An arginine near the end of the target's last helix is the most distinctive feature of this site: in the starting model, four residues of the binder touch it. Around it lie a lysine, several acidic residues and a greasy patch of phenylalanines and leucines. The target is the phage tail assembly protein from Dyella sp. M7H15-1, possibly a single domain of it, and the binder is a nanobody. Every statement about binding here rests on computed interface scores and modelled structures, not on experiment.

Target sequence: MWKTWFTTAAAWICCRLRARHWGCDVSDDYQKPDYIEEVDGGVVITLAAPATINGQSVQTLSMREPCGRDLKAAQNAKGTDADKEFRLFANLLECTPADVEELTLRNLRRVQEAFKFFRGSDQSE

Starting nanobody: QVQLVESGGGLVQPGRSLRLSCAASGYTLFLADVAWYRQAPGKQRELVASILSPLYIEYADSVKGRFTISRDNGKNTVYLQMNSLKPEDTAVYYCNVKDYNYWGQGTQVTVSS

Backbone model:
């Protein structure tokens, strides 16, 4: 009797957990790494090791939210695809492409994940 | 309207190679997170490879060293070079743009003697 009600309520609770994501928000947990903090207008990225950005040693990077203009400008830039990527990130981090090129691969991966987060979050709408 | 068209599938003998193509229209693949998935009969769809940039590529363990994903931004196309094919690679291969969850219709790859 009680279990029948909780079985029905359990179906609602299970549906509620999945159905709080009725648009199939099935990727919530796996989309944001712990080193990315959302802030107004962008994200703050905690680095794996200190990096030199604009002549200063930093432990975090601020990436502003990219827009279509940023992507278009980077795609139209000269150079290899890697050069275009570095220029995009330099613009979003407000630093130089050389600063991005000198990031360790562990730190560069974190920057790439932050950008990917913004592209993936459009999908949740 | 976004369209993804996979091609390059077919029937091949073990040890041979195929190159799959995913051509996009209505959407630029530049720095898009593009992936190849495959689904064998009776199995769940699995990630094979993904590419965000030349410096951000991932492979499933089962295909590392045999498959290579690449992108030609000039042709707005992503490729999957599949070398040393094995019967367990038999599946329908799907191209996916993760940003907007766009999927192609799939291309069949069959590896058998």
């Amino acid at each position: 009797m009680w279990k029948t009600w909780f079985t029905t309520a359990a179906a609602w609770i299970c549906c509620r957990l999945r159905a709080r994501h009725w648009g199939c928000d099935v990727s919530d947990d796996y989309q944001k790494p712990d080193y990315i903090e959302e802030v107004d207008g962008g994200v703050v990225i905690t680095l794996a090791a200190p990096a030199t950005i604009n002549g200063q040693s930093v432990q975090t990077l601020s990436m502003r939210e990219p827009c279509g203009r940023d992507l278009k400008a980077a795609q139209n830039a000269k150079g290899t695809d890697a050069d275009k990527e570095f220029r995009l990130f330099a613009n979003l981090l407000e630093c130089t492409p050389a600063d991005v090129e000198e990031l360790t691969l562990r730190n560069l991966r974190r920057v790439q994940e932050a950008f990917k987060f913004f592209r993936g979050s459009d999908q949740s709408e | 309207q976004v369209q993804l068209v996979e091609s390059g599938g077919g029937l091949v003998q073990p040890g041979r190679s195929l190159r799959l193509s995913c051509a996009a229209s209505g959407y630029t693949l530049f720095l898009a997170d593009v992936a190849w998935y495959r689904q064998a009969p009776g199995k769940q769809r699995e990630l094979v490879a993904s590419i965000l940039s030349p410096l951000y590529i991932e492979y499933a363990d089962s295909v590392k060293g045999r498959f290579t994903i690449s992108r030609d931004n000039g042709k707005n196309t992503v490729y999957l070079q599949m070398n040393s094919l094995k019967p367990e690679d038999t599946a329908v291969y799907y191209c996916n743009v993760k940003d907007y969850n766009y999927w192609g219709q799939g291309t069949q790859v069959t590896v058998s003697s």

Numbering is sequential along each chain. The arginine is R119, and binder residues Y27, F30, L31 and D99 all contact it. The starting design was the first running best. Each mutant was built from the running best, and replaced it only if it ranked higher.

The first mutant was L31Q + N101L. In CDR1, L31 lay against the target's F115 and made a backbone H-bond to R119; N101, in CDR3, had no lasting contact. The pair scored below the running best. Neither new side chain was placed with confidence, but glutamine is polar and probably suits F115 less well than leucine.

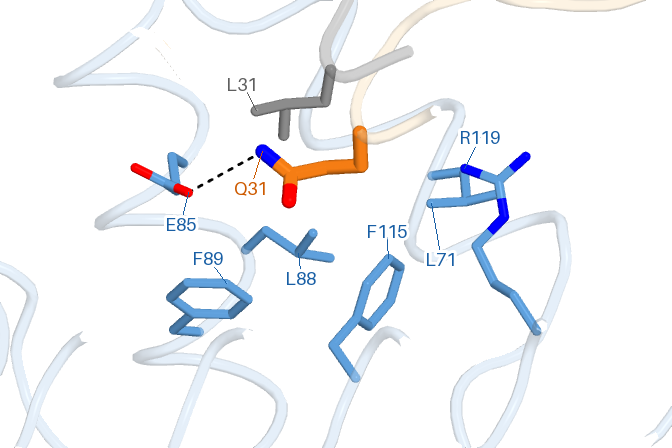
Close-up of L31Q, with the old side chain in gray, the new one in orange and target residues including F115 and R119 in blue. These views use one predicted model apiece and draw its polar contacts as dashes; the text goes by what most predictions agree on, which may be fewer bonds.

L31A + S53K changed the same leucine and a CDR2 serine that H-bonded to the target's E85. This mutant was expected to be a weaker binder. The model gave no reliable position for either residue. Alanine's small side chain may leave F115 poorly covered, though the lysine could equally be at fault.

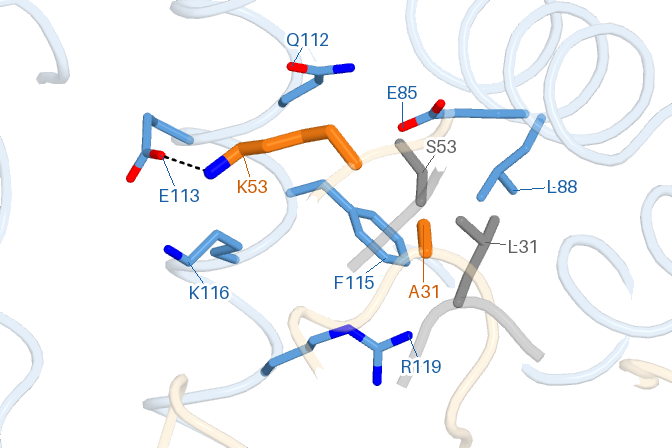
Close-up of L31A + S53K, with target residues E85, F115, K116 and R119 among those drawn.

Y27K was a lone substitution in CDR1, where Y27 H-bonded to R119. It was predicted to be harmful. The lysine's placement was uncertain; in this pose, its positive charge close to R119 may have counted against it.

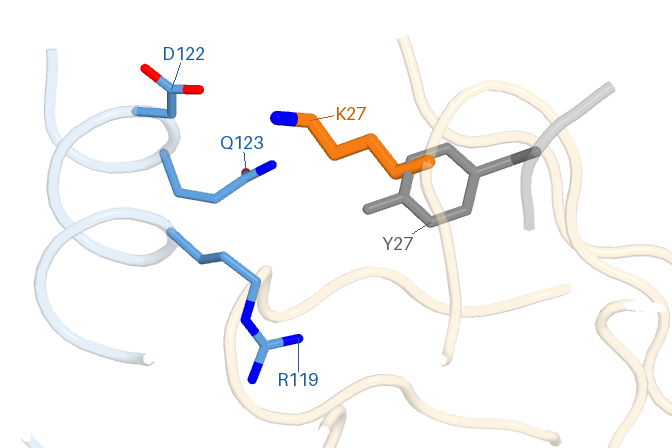
Close-up of Y27K beside target residues R119, D122 and Q123.

Y27S + L31Y replaced both that tyrosine and the leucine facing F115. Predicted affinity decreased. No trustworthy contacts were modelled for either newcomer, so the loss cannot be assigned; one possibility is that serine is too short to replace Y27's reach to R119.

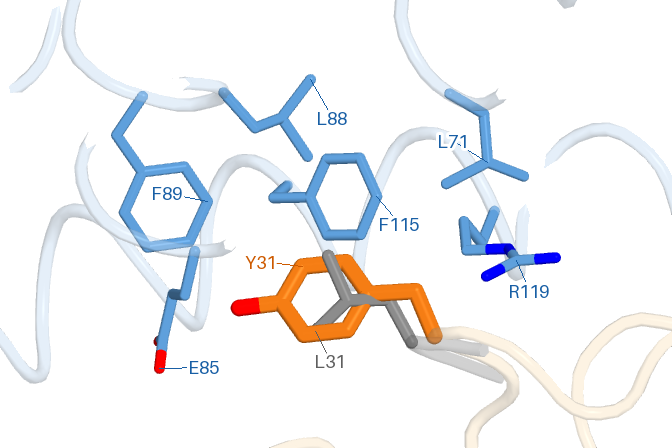
Close-up of L31Y, laid onto the earlier design's pose, near target residues L71, F89, F115 and R119.

L31Y + L52Y kept the tyrosine at 31 and added another in CDR2, where L52 only grazed the target's Q112 and K116. The mutant scored below the running best. The model could not settle either side chain, and the contacts offer no clear explanation.

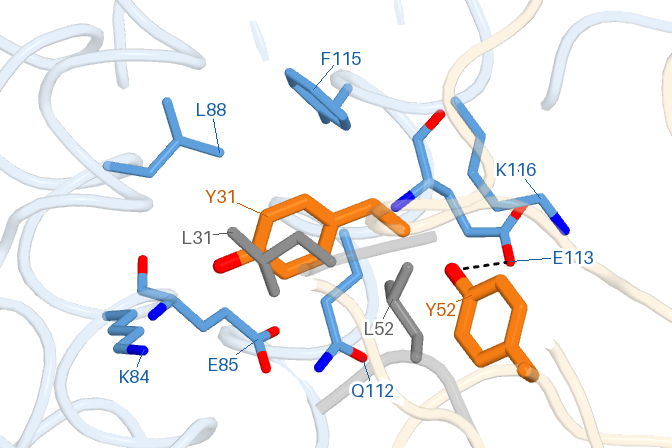
Close-up of L31Y + L52Y, with target residues E85, Q112, F115 and K116 among those drawn.

L31A + N101S again removed the leucine from F115, alongside a change at N101, which had no lasting contact. It was expected to be a weaker binder. Both new positions were uncertain, but the lost hydrophobic bulk at 31 is a plausible cause.

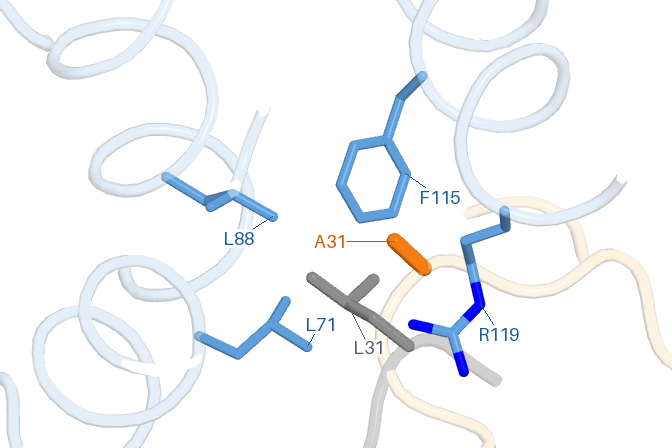
Close-up of L31A near target residues L71, L88, F115 and R119.

Y56K + D99Y altered two well-connected residues. Y56, in CDR2, covered the target's R109 and Q112 and H-bonded to E113; D99, in CDR3, formed a salt bridge with R119. The combination was predicted to be harmful. Neither replacement was confidently modelled. Lysine lacks tyrosine's ring and shares R109's charge, which may have hurt, but D99Y's share is unknown.

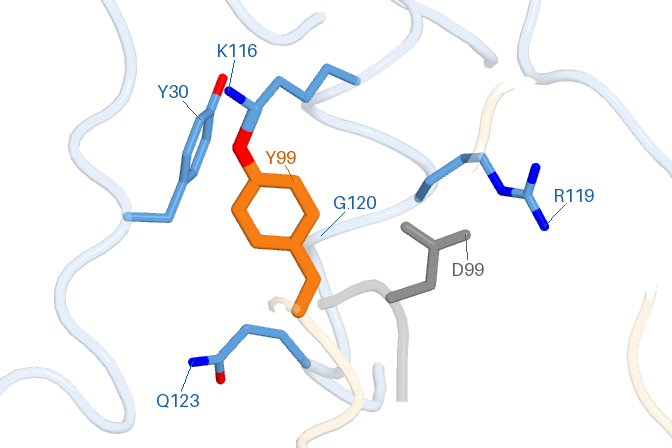
Close-up of D99Y near target residues Y30, K116, R119 and G120.

L55S tested one CDR2 position by itself. L55 sat against the target's F86. Predicted affinity decreased. Although the serine's contacts were unclear, a small polar side chain is probably a poor partner for a phenylalanine.

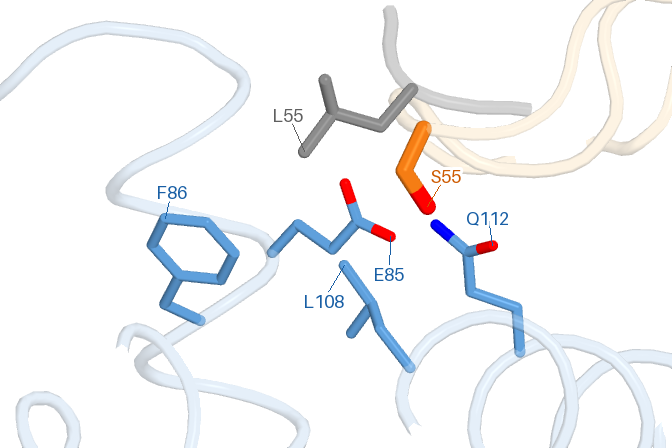
Close-up of L55S, laid onto the earlier design's pose, near target residues E85, F86, L108 and Q112.

D99R + Y102N reversed the charge at the residue paired with R119 and changed a CDR3 tyrosine that had no lasting contact. This mutant scored far above the running best and replaced it, so both substitutions were carried forward. The pose shifted. R99 now lay against the target's Y30 and G120, and its side chain H-bonded to the backbone of K116, F117 and G120, while Y56 gained an H-bond to K116. Arginine's long, polar side chain probably made up for the lost salt bridge; N102 touched nothing steadily, though its effect was not isolated.

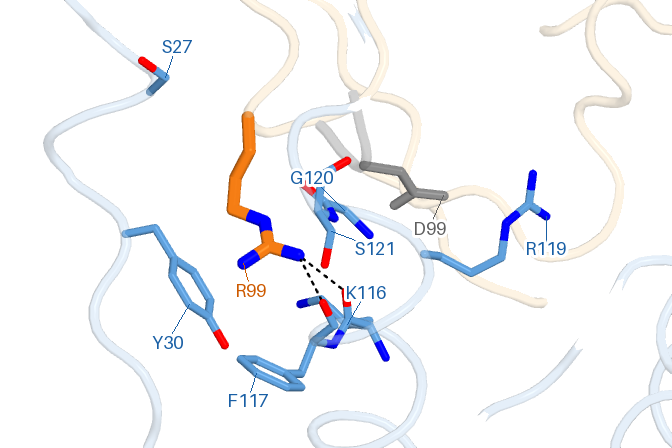
Close-up of D99R, with the old binder laid onto the new pose, near target residues Y30, K116, F117 and G120.

D33L + L55Q struck two contacts at once: D33, in CDR1, formed a salt bridge with the target's K116, and L55 still covered F86. The mutant was expected to be a much weaker binder. Neither new residue had a dependable position. Uncharged leucine cannot form that salt bridge, a likely cost, but the glutamine may have added to it.

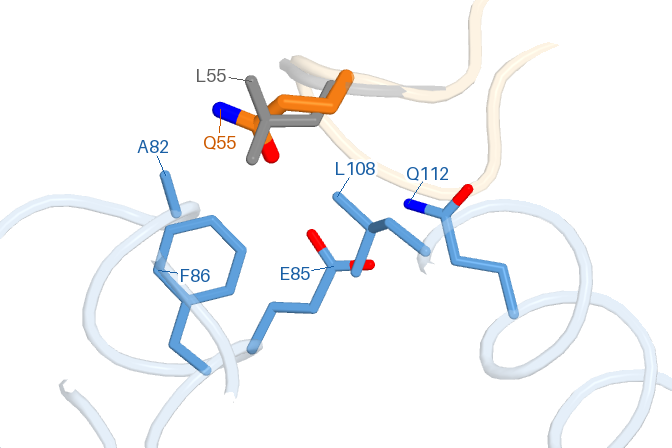
Close-up of L55Q near target residues A82, E85, F86 and Q112.

Y27K + Y100Q brought lysine back to position 27, this time in the new pose, and changed a CDR3 tyrosine without lasting contacts. Y27 had been H-bonded to R119. The pair was predicted to be helpful and became the running best. The side chain of K27 H-bonded to the backbone of the target's D122; that of Q100 did the same at G120 and lay against Q123. These new polar contacts may explain the gain, but the two substitutions were never separated.

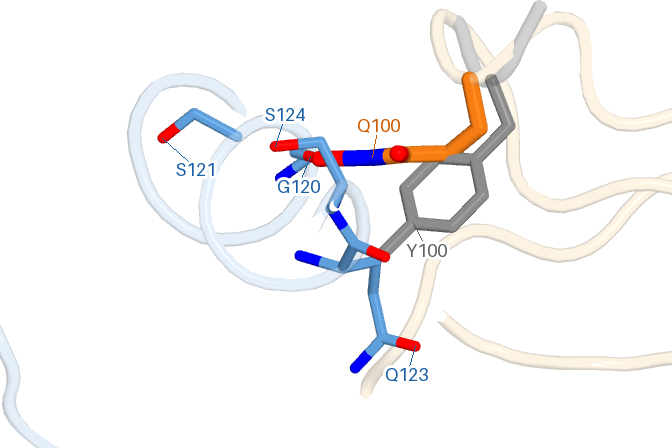
Close-up of Y100Q near target residues G120, S121, Q123 and S124.

D33W + P54K removed the acid facing K116 and the CDR2 proline resting on the target's D81. Predicted affinity decreased sharply. W33 still covered K116 and reached Y30, while K54 made only marginal contact with D81. R99 lost its H-bond to the backbone of K116, although K98 no longer sat near that like-charged lysine. The missing salt bridge probably mattered more than the added aromatic surface.

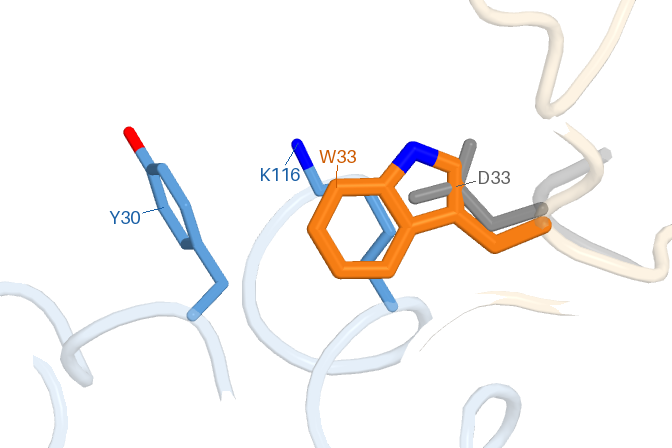
Close-up of D33W near target residues Y30 and K116.

S53A, made alone, removed little more than the hydroxyl that H-bonded to E85. It was predicted to be very harmful. A53 made only slight contact with E85 and Q112, and the pose shifted: L52 and Y56 no longer lay against K116, nor L55 against F86. Alanine cannot replace the serine's side-chain H-bond, which may have helped to hold CDR2 in place.

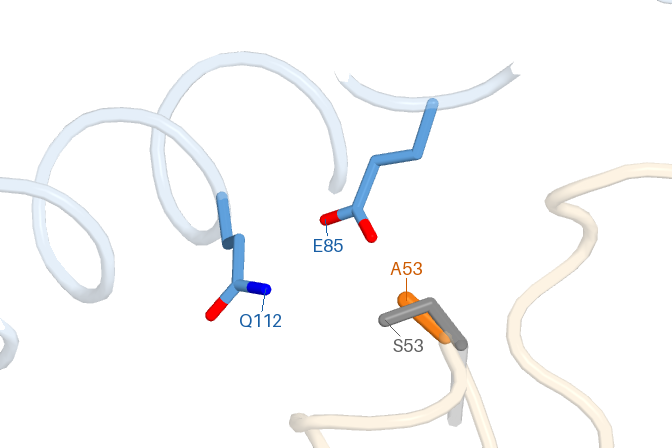
Close-up of S53A near target residues E85 and Q112.

L52F enlarged a CDR2 side chain that by now rested on Q112 and K116. The mutant scored above the running best, and F52 was carried forward. The phenylalanine kept both contacts and added the target's F89 and F115; K98 also moved out of K116's immediate reach. A larger aromatic side chain probably covers this greasy patch better.

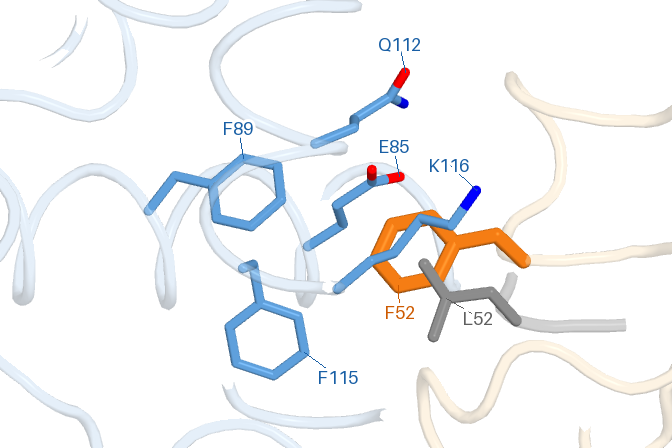
Close-up of L52F near target residues F89, Q112, F115 and K116.

A32S + R99G paired a CDR1 residue that just brushed R119 with the CDR3 arginine, which contacted Y30 and G120 and H-bonded to S121 and to the backbone of K116 and F117. It was expected to be a weaker binder. S32 gained H-bonds to R119 and Q123, but G99 held no lasting contact. With no side chain, glycine cannot do the arginine's work, the likelier source of the loss.

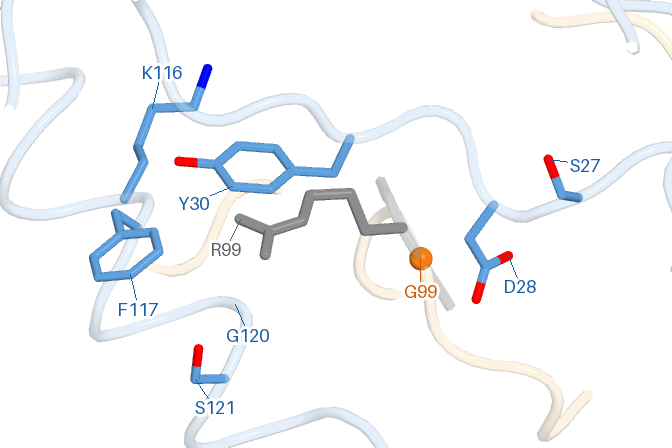
Close-up of R99G near target residues Y30, K116, F117, G120 and S121.

F30L + N101Y trimmed the CDR1 phenylalanine lying over the target's L71, A74, Q75 and K84, and enlarged N101, which had slight contact with G23, D25 and S27. The mutant scored below the running best. L30 kept A74, Q75 and the backbone H-bond to R119 but lost L71 and K84; Y101 merely skimmed R18 and D28. Leucine's smaller surface is one plausible reason, with Y101's part unresolved.

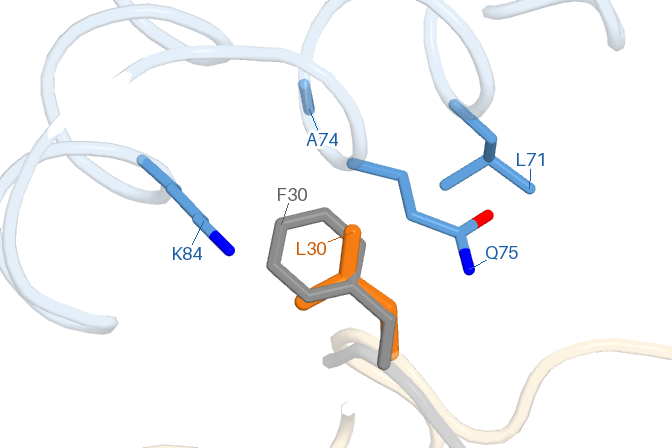
Close-up of F30L near target residues L71, A74, Q75 and K84.

R99D + Q100Y restored the starting residues at two CDR3 positions. R99 had the contacts just described, and Q100 now made only faint ones with D25 and S27. Predicted affinity decreased greatly. D99 had slight contact with R119, and Y100 nothing lasting. The pose moved, costing T28's backbone H-bond to R119, L31's contact with F115 and Y56's H-bond to K116. Aspartate's shorter side chain probably cannot replace the arginine's network, though Q100Y may have contributed.

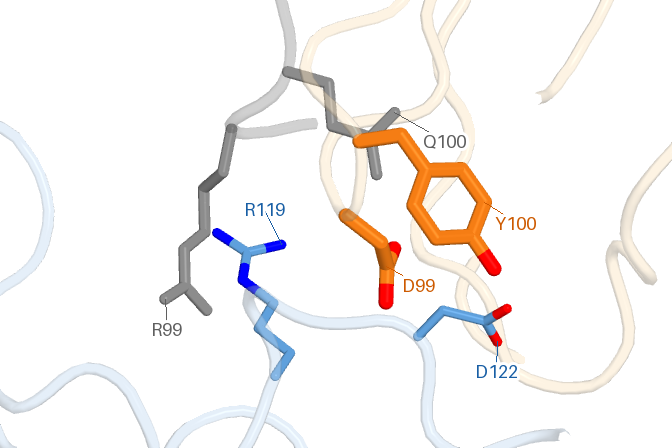
Close-up of R99D + Q100Y, with the old binder laid onto the new pose, near target residues R119 and D122.

The overall best was therefore the L52F mutant, which carries Y27K, L52F, D99R, Y100Q and Y102N and is predicted to be far better than the start.

Final nanobody: QVQLVESGGGLVQPGRSLRLSCAASGKTLFLADVAWYRQAPGKQRELVASIFSPLYIEYADSVKGRFTISRDNGKNTVYLQMNSLKPEDTAVYYCNVKRQNNWGQGTQVTVSS

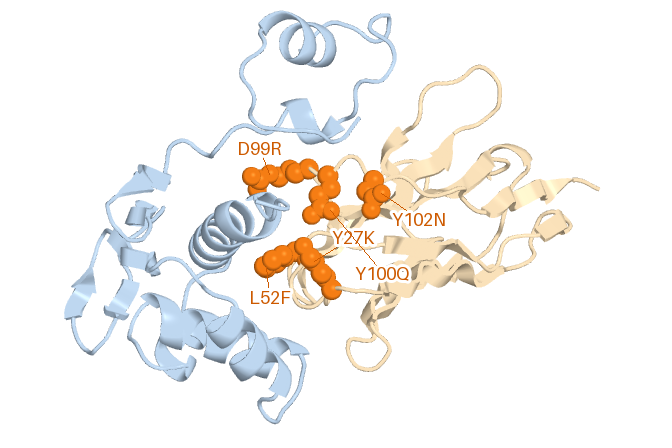
The whole final complex, with the target in pale blue, the binder in pale orange and the side chains that differ from the start as orange spheres.

For this target, the predictions favor a binder that combines a few precise polar contacts with good hydrophobic cover. In CDR3, they favor arginine at 99, reaching Y30, G120, S121 and the backbone of K116 and F117; glycine and aspartate there ranked lower, each alongside another change. In CDR1, an acid at 33 suits K116, and both uncharged replacements came in much weaker mutants, again with companions. Serine at 53 has clearer support, since removing its hydroxyl alone was very costly.

The greasy contacts want matching side chains: phenylalanine at 52 for F89 and F115, and leucine at 55 for F86, each supported by a single substitution. Leucine at 31 and phenylalanine at 30 also look worth keeping, as does tyrosine at 56 beside R109, Q112, E113 and K116, but their replacements were tested only in combinations. Position 27 depends on context: lysine ranked lower alone in the original pose, yet was part of a better pair later. Positions 101 and 102 made little contact, so they offer no firm rule. Above all, the predictions advise against small or polar side chains facing F86, losing the negative charge opposite K116, and disturbing the serine at E85.